# Designing a nanobody against a TauD/TfdA-like protein, one mutation at a time

The target is a TauD/TfdA-like domain-containing protein from leotiomyceta.

Target sequence: MSSLLTQIRTHGFCFIDAMPATPEATESLLKSIGPIRETHYGGFYDFTSDLSLKDTAYTSEALEPHTDNTYFTEPAGLQALHMLSHTEGTGGESSLVDGFNAATQLYVEDRDAYIVLAEMGVYAHASGNEGISIQPSHAFPTLNHDPEGGYLTQVRWNNADRAGIAADLKDVERWYDAAAKFDAILNDPKNVYWFRLQPGCMVIFDNWRVLHGRASFTGKRRMCGGYIPRDDFISKYRSVALEKEDVAFSTVTG

Starting nanobody, numbered sequentially from its first residue: QVQLVESGGGLAKPGGSLRLSCVATGTNFKIRVGGWYRQAPGKDRELVAEIFASGLIFYADSVKGRFTISRDDAKNAVYLQMSDLKSEDTAVYYCNIYVRIYSGFLFSLLDYWGQGTRVTVSS

Predicted starting complex, target first:
């Protein structure tokens, strides 16, 4: 536990090898960190996508780098993914991008773009199942900082969930110009870590820091996973990875 | 409209100190980012230091440990304390600020530049 959470806090993600390739083992591991988040899409998920038809027009489209749950006031702190099987097809490689490193590159390459993404709030919404509409309590910047310490704490990036910006029209254009530069950095091959999930190997990542994506795929792909709330993740880390004195100090600084 | 008044430049000797001030005036605005740039003759304008409302601070490597940026939101001011001045610090210094300006429920994020204040460091 301590090693797992320390790796995630340090690097943004961790792999867990040699585990049973079952939803029960995956769910049990997540519950050992904290309560699995329940949403209008459910809690722990176990889902099979079946794209094994001969018509290649039914391939699952690639997912660009993004963070999940931007339509909530508090996006999930951790996301876990475990591919239980992939048969009768190919593709589906996973990608990770360090959003904090990408933000640093943006600042170096275009300081104005960083400021725009840090200072302009963006609304989000879920366009999920019929009759479901979810919006956060207010607009949030793409790049969120601790108001006292000034350090970057969260990246919110999801092109599919983006709604409007309550700003003058030329500031809206300025935001999209900045967003395009950040998007280019997130999609730069040198910033993208590609890997293929395997049965018995699970990935867990910090959804406030790490952006994730996926290559297109065909065939039958069974995935399980879930979310852990941010405060449960951070509180568990403090309790198992830090000395008692360090825990007291970390609750003042985060 | 926001206007910037820069002050504190002038002549200094090597090892000396100067304090630059940038005061913003206007209505219905908040300073989000304040910064100082400089441009020496025949060179490009370079960022010297900046400070965010969040407390994030950046310094150019050439001034780390010698210059200190600060802000006073009550006075709408951004300051650059320059110490241990060197001849290489000779330049025109420009204040740059980003402000949020409110009009009803909408905001604008605008950046403003000062006219520049000359700093000369010579023996």
């Amino acid at each position: 536990m301590s090693s797992l959470l320390t790796q995630i806090r340090t690097h943004g993600f961790c792999f867990i090898d040699a585990m049973p390739a079952t939803p029960e083992a995956t769910e049990s591991l997540l519950k050992s960190i904290g309560p699995i988040r329940e949403t209008h899409y459910g809690g722990f998920y176990d889902f099979t996508s079946d794209l094994s038809l001969k018509d290649t027009a039914y391939t699952s489209e690639a997912l660009e780098p993004h963070t999940d749950n931007t339509y909530f006031t508090e996006p999930a702190g951790l996301q876990a993914l475990h591919m239980l099987s992939h048969t009768e097809g190919t593709g589906g490689e996973s990608s990770l991008v360090d959003g904090f490193n990408a933000a640093t590159q943006l600042y170096v390459e275009d300081r104005d773009a960083y400021i725009v993404l840090a200072e302009m709030g963006v609304y989000a919404h879920a366009s999920g199942n019929e009759g479901i509409s979810i919006q956060p309590s207010h607009a949030f910047p793409t790049l969120n900082h601790d108001p006292e310490g000034g350090y970057l704490t969260q990246v919110r990036w999801n092109n599919a969930d983006r709604a409007g910006i309550a700003a003058d029209l030329k500031d809206v254009e300025r935001w999209y110009d900045a967003a395009a530069k950040f998007d280019a950095i997130l999609n730069d091959p040198k910033n993208v870590y590609w890997f293929r999930l395997q049965p018995g190997c699970m990935v867990i990542f910090d959804n406030w820091r790490v952006l994730h994506g996926r290559a297109s795929f065909t065939g039958k792909r069974r995935m399980c996973g879930g979310y852990i709330p941010r405060d449960d993740f951070i509180s568990k880390y403090r309790s198992v990875a830090l000395e008692k004195e360090d825990v007291a100090f970390s609750t003042v600084t985060g | 409209q926001v206007q910037l008044v820069e002050s504190g430049g002038g002549l200094a000797k090597p090892g000396g100190s100067l304090r630059l001030s940038c005061v913003a005036t206007g209505t219905n605005f908040k300073i989000r980012v304040g910064g100082w740039y400089r441009q020496a003759p025949g060179k490009d304008r370079e960022l010297v230091a900046e400070i965010f409302a969040s407390g994030l601070i950046f310094y150019a490597d050439s001034v780390k440990g010698r210059f200190t940026i600060s802000r006073d939101d009550a006075k709408n001011a951004v300051y650059l304390q320059m110490s241990d001045l060197k001849s290489e610090d000779t330049a025109v210094y420009y204040c740059n600020i980003y402000v949020r300006i409110y009009s009803g429920f909408l905001f604008s994020l605008l950046d403003y530049w000062g006219q520049g204040t000359r700093v000369t460091v010579s023996s």

Every structure and every verdict on binding here is computed, taken from modelled complexes and how favorable their interfaces look; nothing has been measured.

## Trial 1: G55F

This mutation puts a phenylalanine at position 55 in CDR2 of the starting design, which serves as the first baseline. The variant scores far below it, and the baseline stays as it was.

In the baseline, Gly55 only grazes the target's Gly150. With Phe55, the model no longer settles on a reliable placement for the binder, so there are no new contacts to interpret. A likely reason is size: glycine has no side chain, and a large aromatic ring may not fit where the loop runs this close to the target.

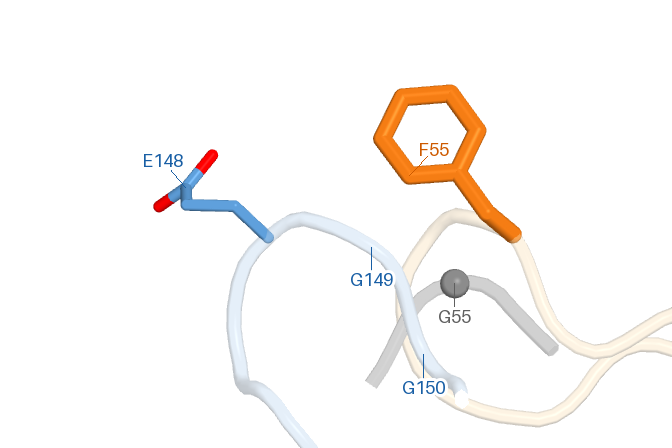
Close-up of G55F near the target's Glu148, Gly149 and Gly150, with the old side chain in gray, the new one in orange and the target's residues in blue. Throughout, dashed lines are the polar contacts of just the one model drawn; the description keeps to bonds found in a majority of the models.

## Trial 2: Y98E

Here Tyr98, in CDR3, becomes glutamate. The change is predicted to be severely damaging, and the baseline is kept.

Tyr98 hydrogen-bonds to the target's Asp112 and rests against Asp112 and Ile115. The glutamate variant has no dependable modelled pose. Charge offers a plausible explanation: Glu98 would bring a negative side chain up to the negative Asp112, and it also gives up the aromatic ring that covered Ile115.

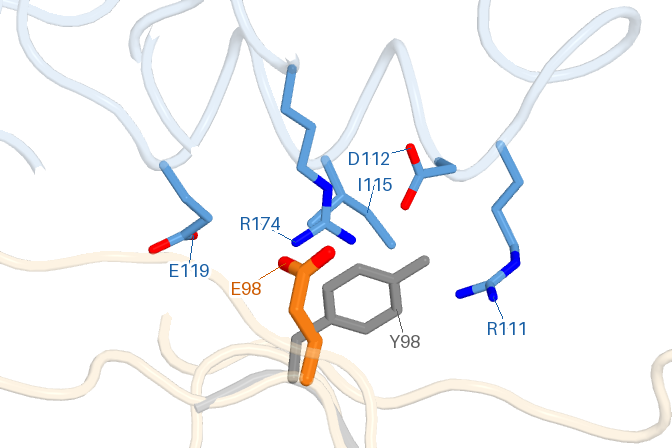
Close-up of Y98E, with the variant laid onto the earlier design's pose, beside the target's Arg111, Asp112, Ile115, Glu119 and Arg174.

## Trial 3: E50D

Position 50, in CDR2, changes from glutamate to aspartate, which keeps the negative charge on a side chain one carbon shorter. The variant is a far better predicted binder and becomes the new baseline.

Glu50 hydrogen-bonds to the target's Tyr107 and both contacts and forms a salt bridge with Arg111. Asp50 does all of this too. Elsewhere, the binder's Leu47 now reaches Tyr107, while Leu109 loses its contact with Met120. The shorter acid may simply suit the spacing better, but the listed contacts are so similar that they do not account for such a large gain.

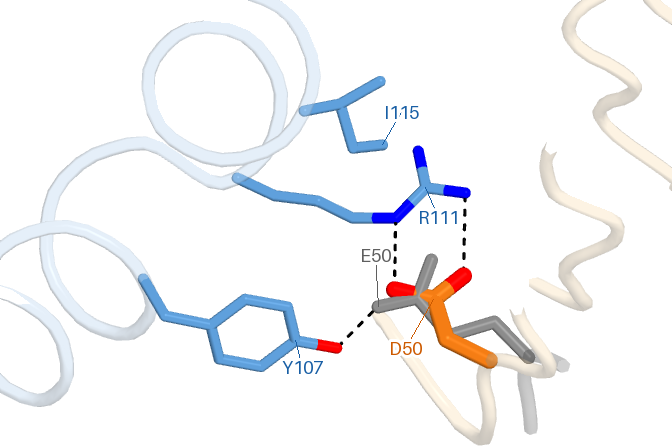
Close-up of E50D with the target's Tyr107, Arg111 and Ile115.

## Trial 4: F58L + Y98W

Two mutations arrive together: Phe58 in CDR2 becomes leucine, and Tyr98 in CDR3 becomes tryptophan. The pair is expected to enhance affinity, and it is carried forward as the baseline.

Leu58 keeps the contact that Phe58 made with the target's Tyr107. At position 98, the hydrogen bond to Asp112 disappears, but Trp98 lies against Asp112, Ile115, Val116 and Arg174, where Tyr98 had been packed against Ile115 alone. Leu109 also regains Met120. The larger aromatic surface of tryptophan may help, though this trial cannot divide the gain between the two mutations.

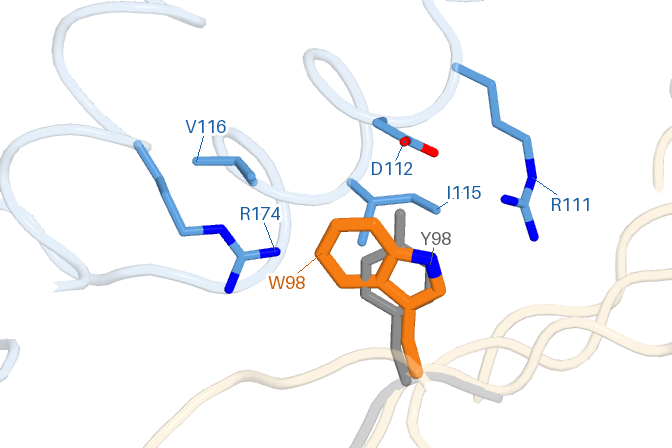
Close-up of Y98W with the target's Arg111, Asp112, Ile115, Val116 and Arg174.

## Trial 5: F52W + L56S

Both mutations fall in CDR2: Phe52 becomes tryptophan and Leu56 becomes serine. Together they score below the baseline, which remains in place.

Phe52 sits against the target's Tyr114 and Ile115. Trp52 covers those two and adds Tyr107 and Ala118. Leu56 had been pressed against Gly150, whereas Ser56 only skims Gly149 and Gly150. Two contacts made by other binder residues also go: Leu47 with Tyr107, and a hydrogen bond from the backbone of Leu109 to Asp171. The small, polar serine offers less nonpolar surface than leucine, which may be part of the cost, but the two mutations are not separated here.

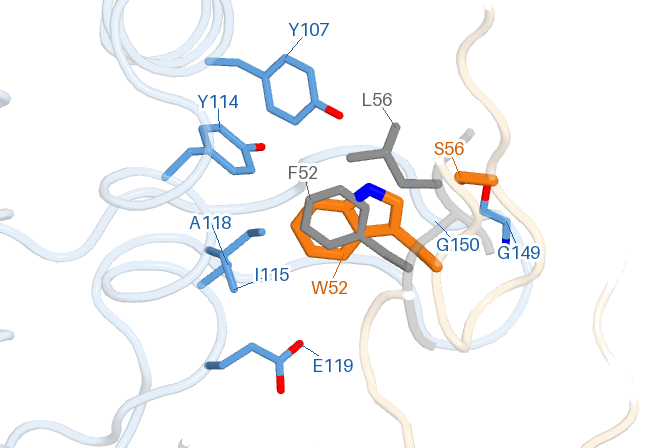
Close-up of F52W and L56S with the target's Tyr107, Tyr114, Ile115, Ala118, Glu119, Gly149 and Gly150.

## Trial 6: L106Y

Leu106, in CDR3, is replaced by tyrosine. The predicted affinity is essentially unchanged, so the mutation is not adopted.

Leu106 has only a glancing contact with the target's Asp168, and Tyr106 has no lasting one. With so little at stake on either side of the swap, a neutral result is unsurprising.

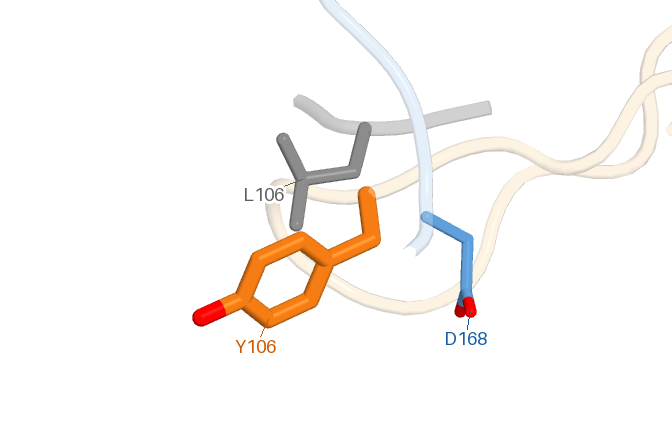
Close-up of L106Y near the target's Asp168.

## Trial 7: F52L + R100L

Phe52 in CDR2 and Arg100 in CDR3 both become leucine. The double mutant is a poorer predicted binder, and the baseline does not change.

Phe52's packing against the target's Tyr114 and Ile115 gives way to a light brush of Leu52 with Ala118 and Glu119. Arg100 had made a salt bridge with Glu119 and, through its side chain, a hydrogen bond to that residue's backbone; Leu100 makes no stable contact at all. Trp98 also loses Val116, while Phe107 gains a backbone-to-backbone hydrogen bond with Ala166. An uncharged leucine cannot replace arginine's pairing with Glu119, which probably hurts, although the change at position 52 may contribute as well.

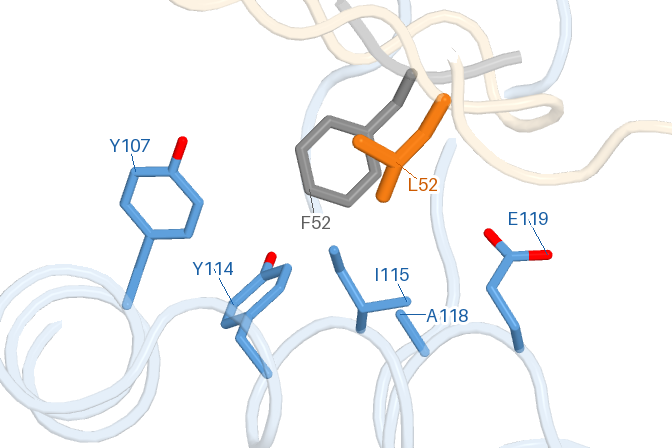
Close-up of F52L with the target's Tyr107, Tyr114, Ile115, Ala118 and Glu119.

## Trial 8: S54V

Ser54, in CDR2, becomes valine. This single mutation is predicted to be advantageous, and the variant becomes the new baseline.

Ser54 rests against the target's His145. Val54 does the same, and its backbone now forms a hydrogen bond with the backbone of Gly150. That bond does not involve the new side chain directly. The inference is that the bulkier, nonpolar valine helps this stretch of CDR2 settle against the target.

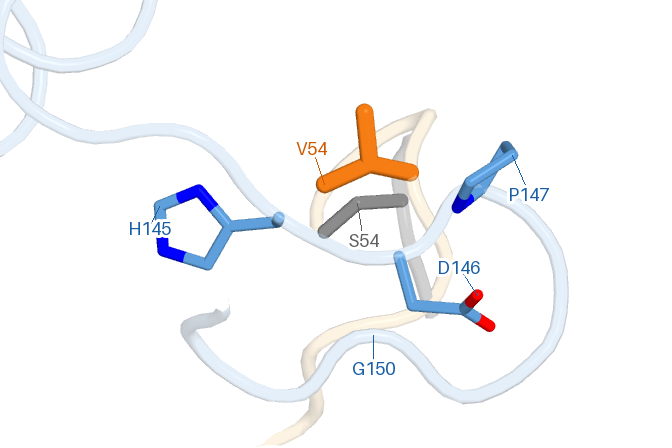
Close-up of S54V with the target's His145, Asp146, Pro147 and Gly150.

## Trial 9: L106Y

Leucine to tyrosine at CDR3 position 106 is now tried on the current baseline. The mutation is predicted to be tolerated, with no meaningful change in affinity, and the baseline stands.

Neither Leu106 nor Tyr106 holds a consistent contact with the target in these models. A side chain that does not engage the target has little direct influence on the interface, which fits the flat result.

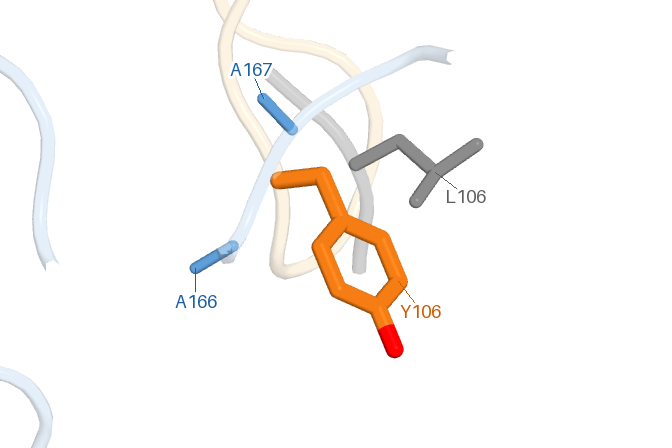
Close-up of L106Y near the target's Ala166 and Ala167.

## Trial 10: L109H

Leu109, in CDR3, becomes histidine. The variant scores far below the baseline and is set aside.

Leu109 packs against the target's Glu119, and its backbone hydrogen-bonds to Asp171 and Arg174. His109 keeps both backbone bonds, exchanges the Glu119 contact for one with Met120, and gains a side-chain hydrogen bond to Asp171. On paper that looks like a fair trade, so the contacts do not explain the size of the loss. Histidine is more polar than leucine, and this spot may favor a purely nonpolar side chain.

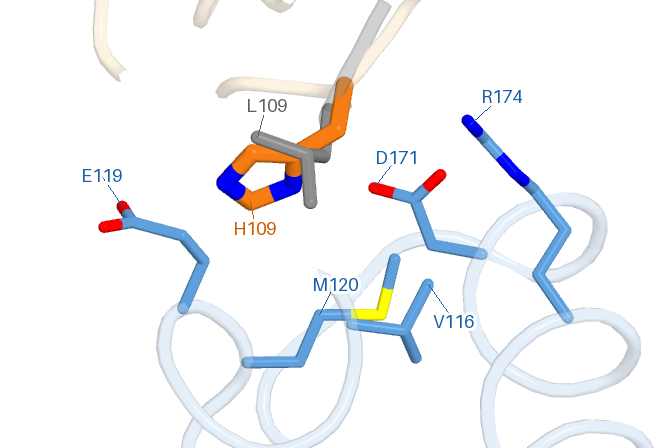
Close-up of L109H with the target's Val116, Glu119, Met120, Asp171 and Arg174.

## Trial 11: K30S + F52W + S108R

Three mutations come together: Lys30 in CDR1 becomes serine, Phe52 in CDR2 becomes tryptophan, and Ser108 in CDR3 becomes arginine. The combination scores above the baseline and replaces it.

Position 30 has no stable contact with the target before or after. Phe52 covers the target's Tyr114 and Ile115; Trp52 adds Tyr107 and Ala118, along with a hydrogen bond to Tyr107. Ser108 merely skims Asp168 and Asp171, while Arg108 packs against Asp168, Lys170 and Asp171 and forms a salt bridge with Asp171, despite sitting near the like-charged Lys170 and Arg174.

There are side effects. Leu109 gains Val116, Val54 loses His145, and Asp111 loses a salt bridge with Arg174. The added aromatic surface and the new charge pairing are both plausible contributors, but the trial does not isolate either.

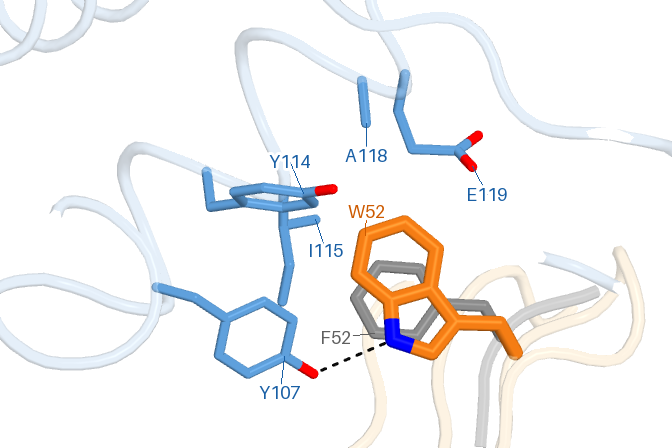
Close-up of F52W with the target's Tyr107, Tyr114, Ile115, Ala118 and Glu119.

## Trial 12: D50G

Asp50, in CDR2, becomes glycine, which removes the side chain altogether. The mutation is expected to reduce affinity sharply, and the baseline is retained.

Asp50 hydrogen-bonds to the target's Tyr107 and forms a salt bridge with Arg111. Gly50 has only a faint contact with Arg111. Other interactions go too: Tyr37 no longer packs against Arg111, Trp52 loses its hydrogen bond to Tyr107, and Val54 loses its backbone bond with Gly150. The simplest reading is that Arg111 needs a negative partner, which glycine cannot provide.

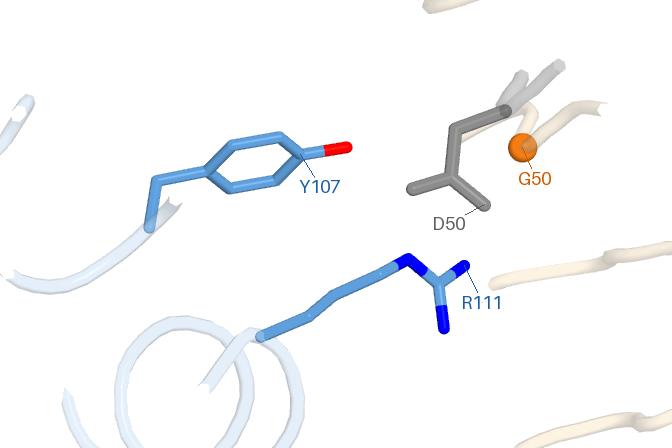
Close-up of D50G with the target's Tyr107 and Arg111.

## Trial 13: W98Y

Trp98, in CDR3, becomes tyrosine. The variant scores about level with the baseline, which is left unchanged.

Trp98 lies against the target's Asp112, Ile115, Val116 and Arg174. Tyr98 keeps the first two, drops the other two, and hydrogen-bonds to Asp112. Arg108 also moves out of the neighborhood of the like-charged Arg174. The hydrogen bond may roughly offset the smaller contact area, so that either aromatic residue serves here.

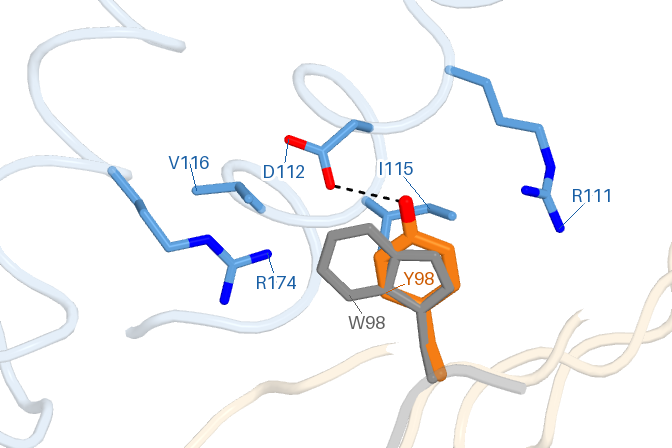
Close-up of W98Y with the target's Arg111, Asp112, Ile115, Val116 and Arg174.

## Trial 14: G55I

Gly55, in CDR2, becomes isoleucine. This is a much poorer predicted binder, and the baseline holds.

Gly55 lightly touches the target's Gly149 and Gly150, while Ile55 packs against Gly149. That gain comes alongside two losses: Trp52's hydrogen bond to Tyr107 and Val54's backbone bond with Gly150. A branched side chain at this position probably shifts the loop away from its preferred fit.

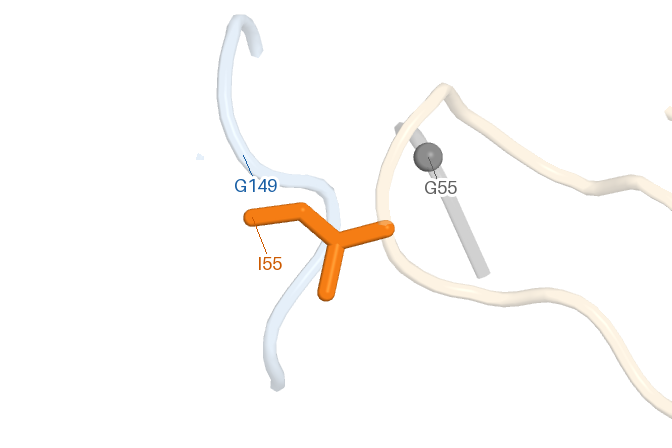
Close-up of G55I near the target's Gly149, with the old binder laid onto the new pose.

## Trial 15: L106H

Position 106 in CDR3 changes from leucine to histidine. Predicted affinity stays about where it was, and the baseline is not replaced.

Neither side chain has a lasting contact with the target. Leucine and histidine differ clearly in polarity, yet that difference seems to matter little where the side chain is not engaged.

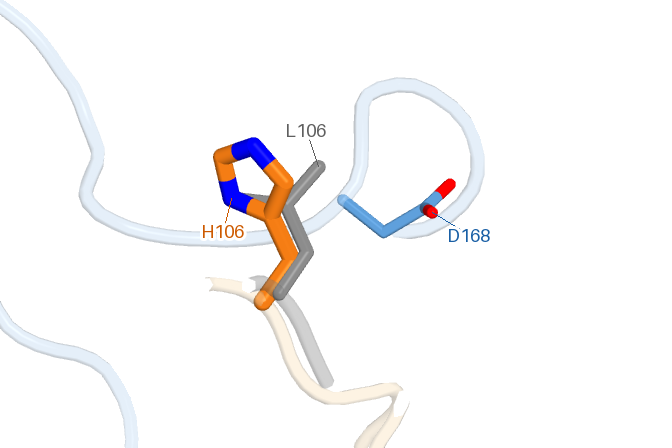
Close-up of L106H near the target's Asp168.

## Trial 16: R32H + W98R + L109Y

This trial changes Arg32 in CDR1 to histidine, and Trp98 and Leu109 in CDR3 to arginine and tyrosine. The triple mutant is predicted to be badly damaging, and the baseline stays.

Three established contacts are altered at once. Arg32 pairs with the target's Glu119 through a salt bridge; Trp98 covers Asp112, Ile115, Val116 and Arg174; Leu109 packs against Val116, Glu119 and Met120 and makes backbone hydrogen bonds to Asp171 and Arg174. The model finds no trustworthy pose for the variant. Histidine, usually uncharged, is a weaker partner for Glu119 than arginine, but the loss cannot be pinned on any one of the three.

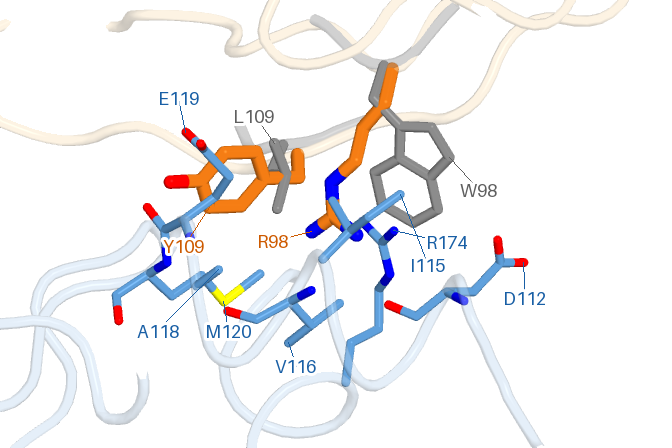
Close-up of W98R and L109Y, with the variant laid onto the earlier design's pose, beside the target's Asp112, Ile115, Val116, Ala118, Glu119, Met120 and Arg174.

## Trial 17: L109A

Leu109, in CDR3, is cut back to alanine. The variant scores far below the baseline, which again remains.

Leu109's packing against the target's Val116, Glu119 and Met120 shrinks to slight contact with Glu119 and Met120, and its backbone hydrogen bonds to Asp171 and Arg174 are gone. New salt bridges, from Arg108 to Asp168 and from Asp111 to Arg174, do not make up for this in the prediction. Alanine is probably too small to fill the space that leucine occupies.

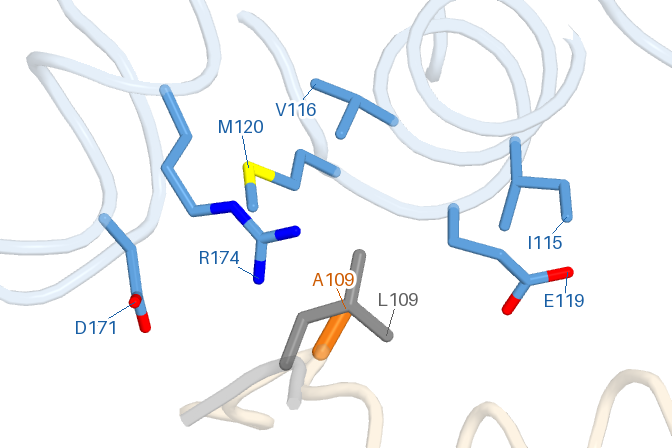
Close-up of L109A with the target's Ile115, Val116, Glu119, Met120, Asp171 and Arg174.

## The overall best design

The best predicted binder is the design from trial 11, which scores far above the starting nanobody. It carries K30S, E50D, F52W, S54V, F58L, Y98W and S108R.

Final nanobody sequence: QVQLVESGGGLAKPGGSLRLSCVATGTNFSIRVGGWYRQAPGKDRELVADIWAVGLILYADSVKGRFTISRDDAKNAVYLQMSDLKSEDTAVYYCNIWVRIYSGFLFRLLDYWGQGTRVTVSS

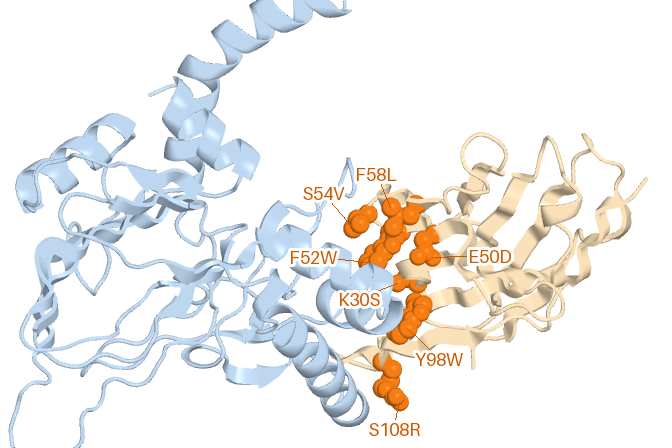
The whole final complex, with the target in pale blue, the binder in pale orange and the side chains that differ from the start shown as orange spheres.

## What this target wants from a binder

The predictions favor a short acidic side chain at position 50, facing the target's Arg111 and Tyr107. Aspartate does far better than glutamate there, and glycine fails badly.

Position 98 calls for an aromatic residue over Asp112 and Ile115. Tryptophan and tyrosine come out about even, while glutamate is strongly disfavored. Arginine appears only in a failed triple mutant, so its own effect is unknown.

Position 109 favors leucine, set among Val116, Glu119 and Met120. Histidine and alanine both score far worse, and tyrosine was tried only within that same triple mutant.

At position 55, keep glycine: both phenylalanine and isoleucine are predicted to be very costly. Next to it, valine at position 54 is preferred over serine.

Other lessons are less certain because mutations were made together. Tryptophan at position 52 gains contacts with the target's Tyr107 and Ala118, but it appears in one better combination and one worse one. Arginine at position 108 can pair with Asp171, and arginines at positions 32 and 100 both pair with Glu119. Removing either of those two coincided with a loss, though never in isolation. Leucine at position 56 also looks worth keeping, with the same caution, and leucine at position 58 holds the contact with Tyr107 that phenylalanine made.

Position 106 tolerates leucine, tyrosine or histidine, so it offers freedom but little expected gain. Overall, the predictions favor matching charges across the interface, filling the nonpolar patch around Ile115 and Val116, and avoiding bulk where CDR2 passes close to Gly149 and Gly150.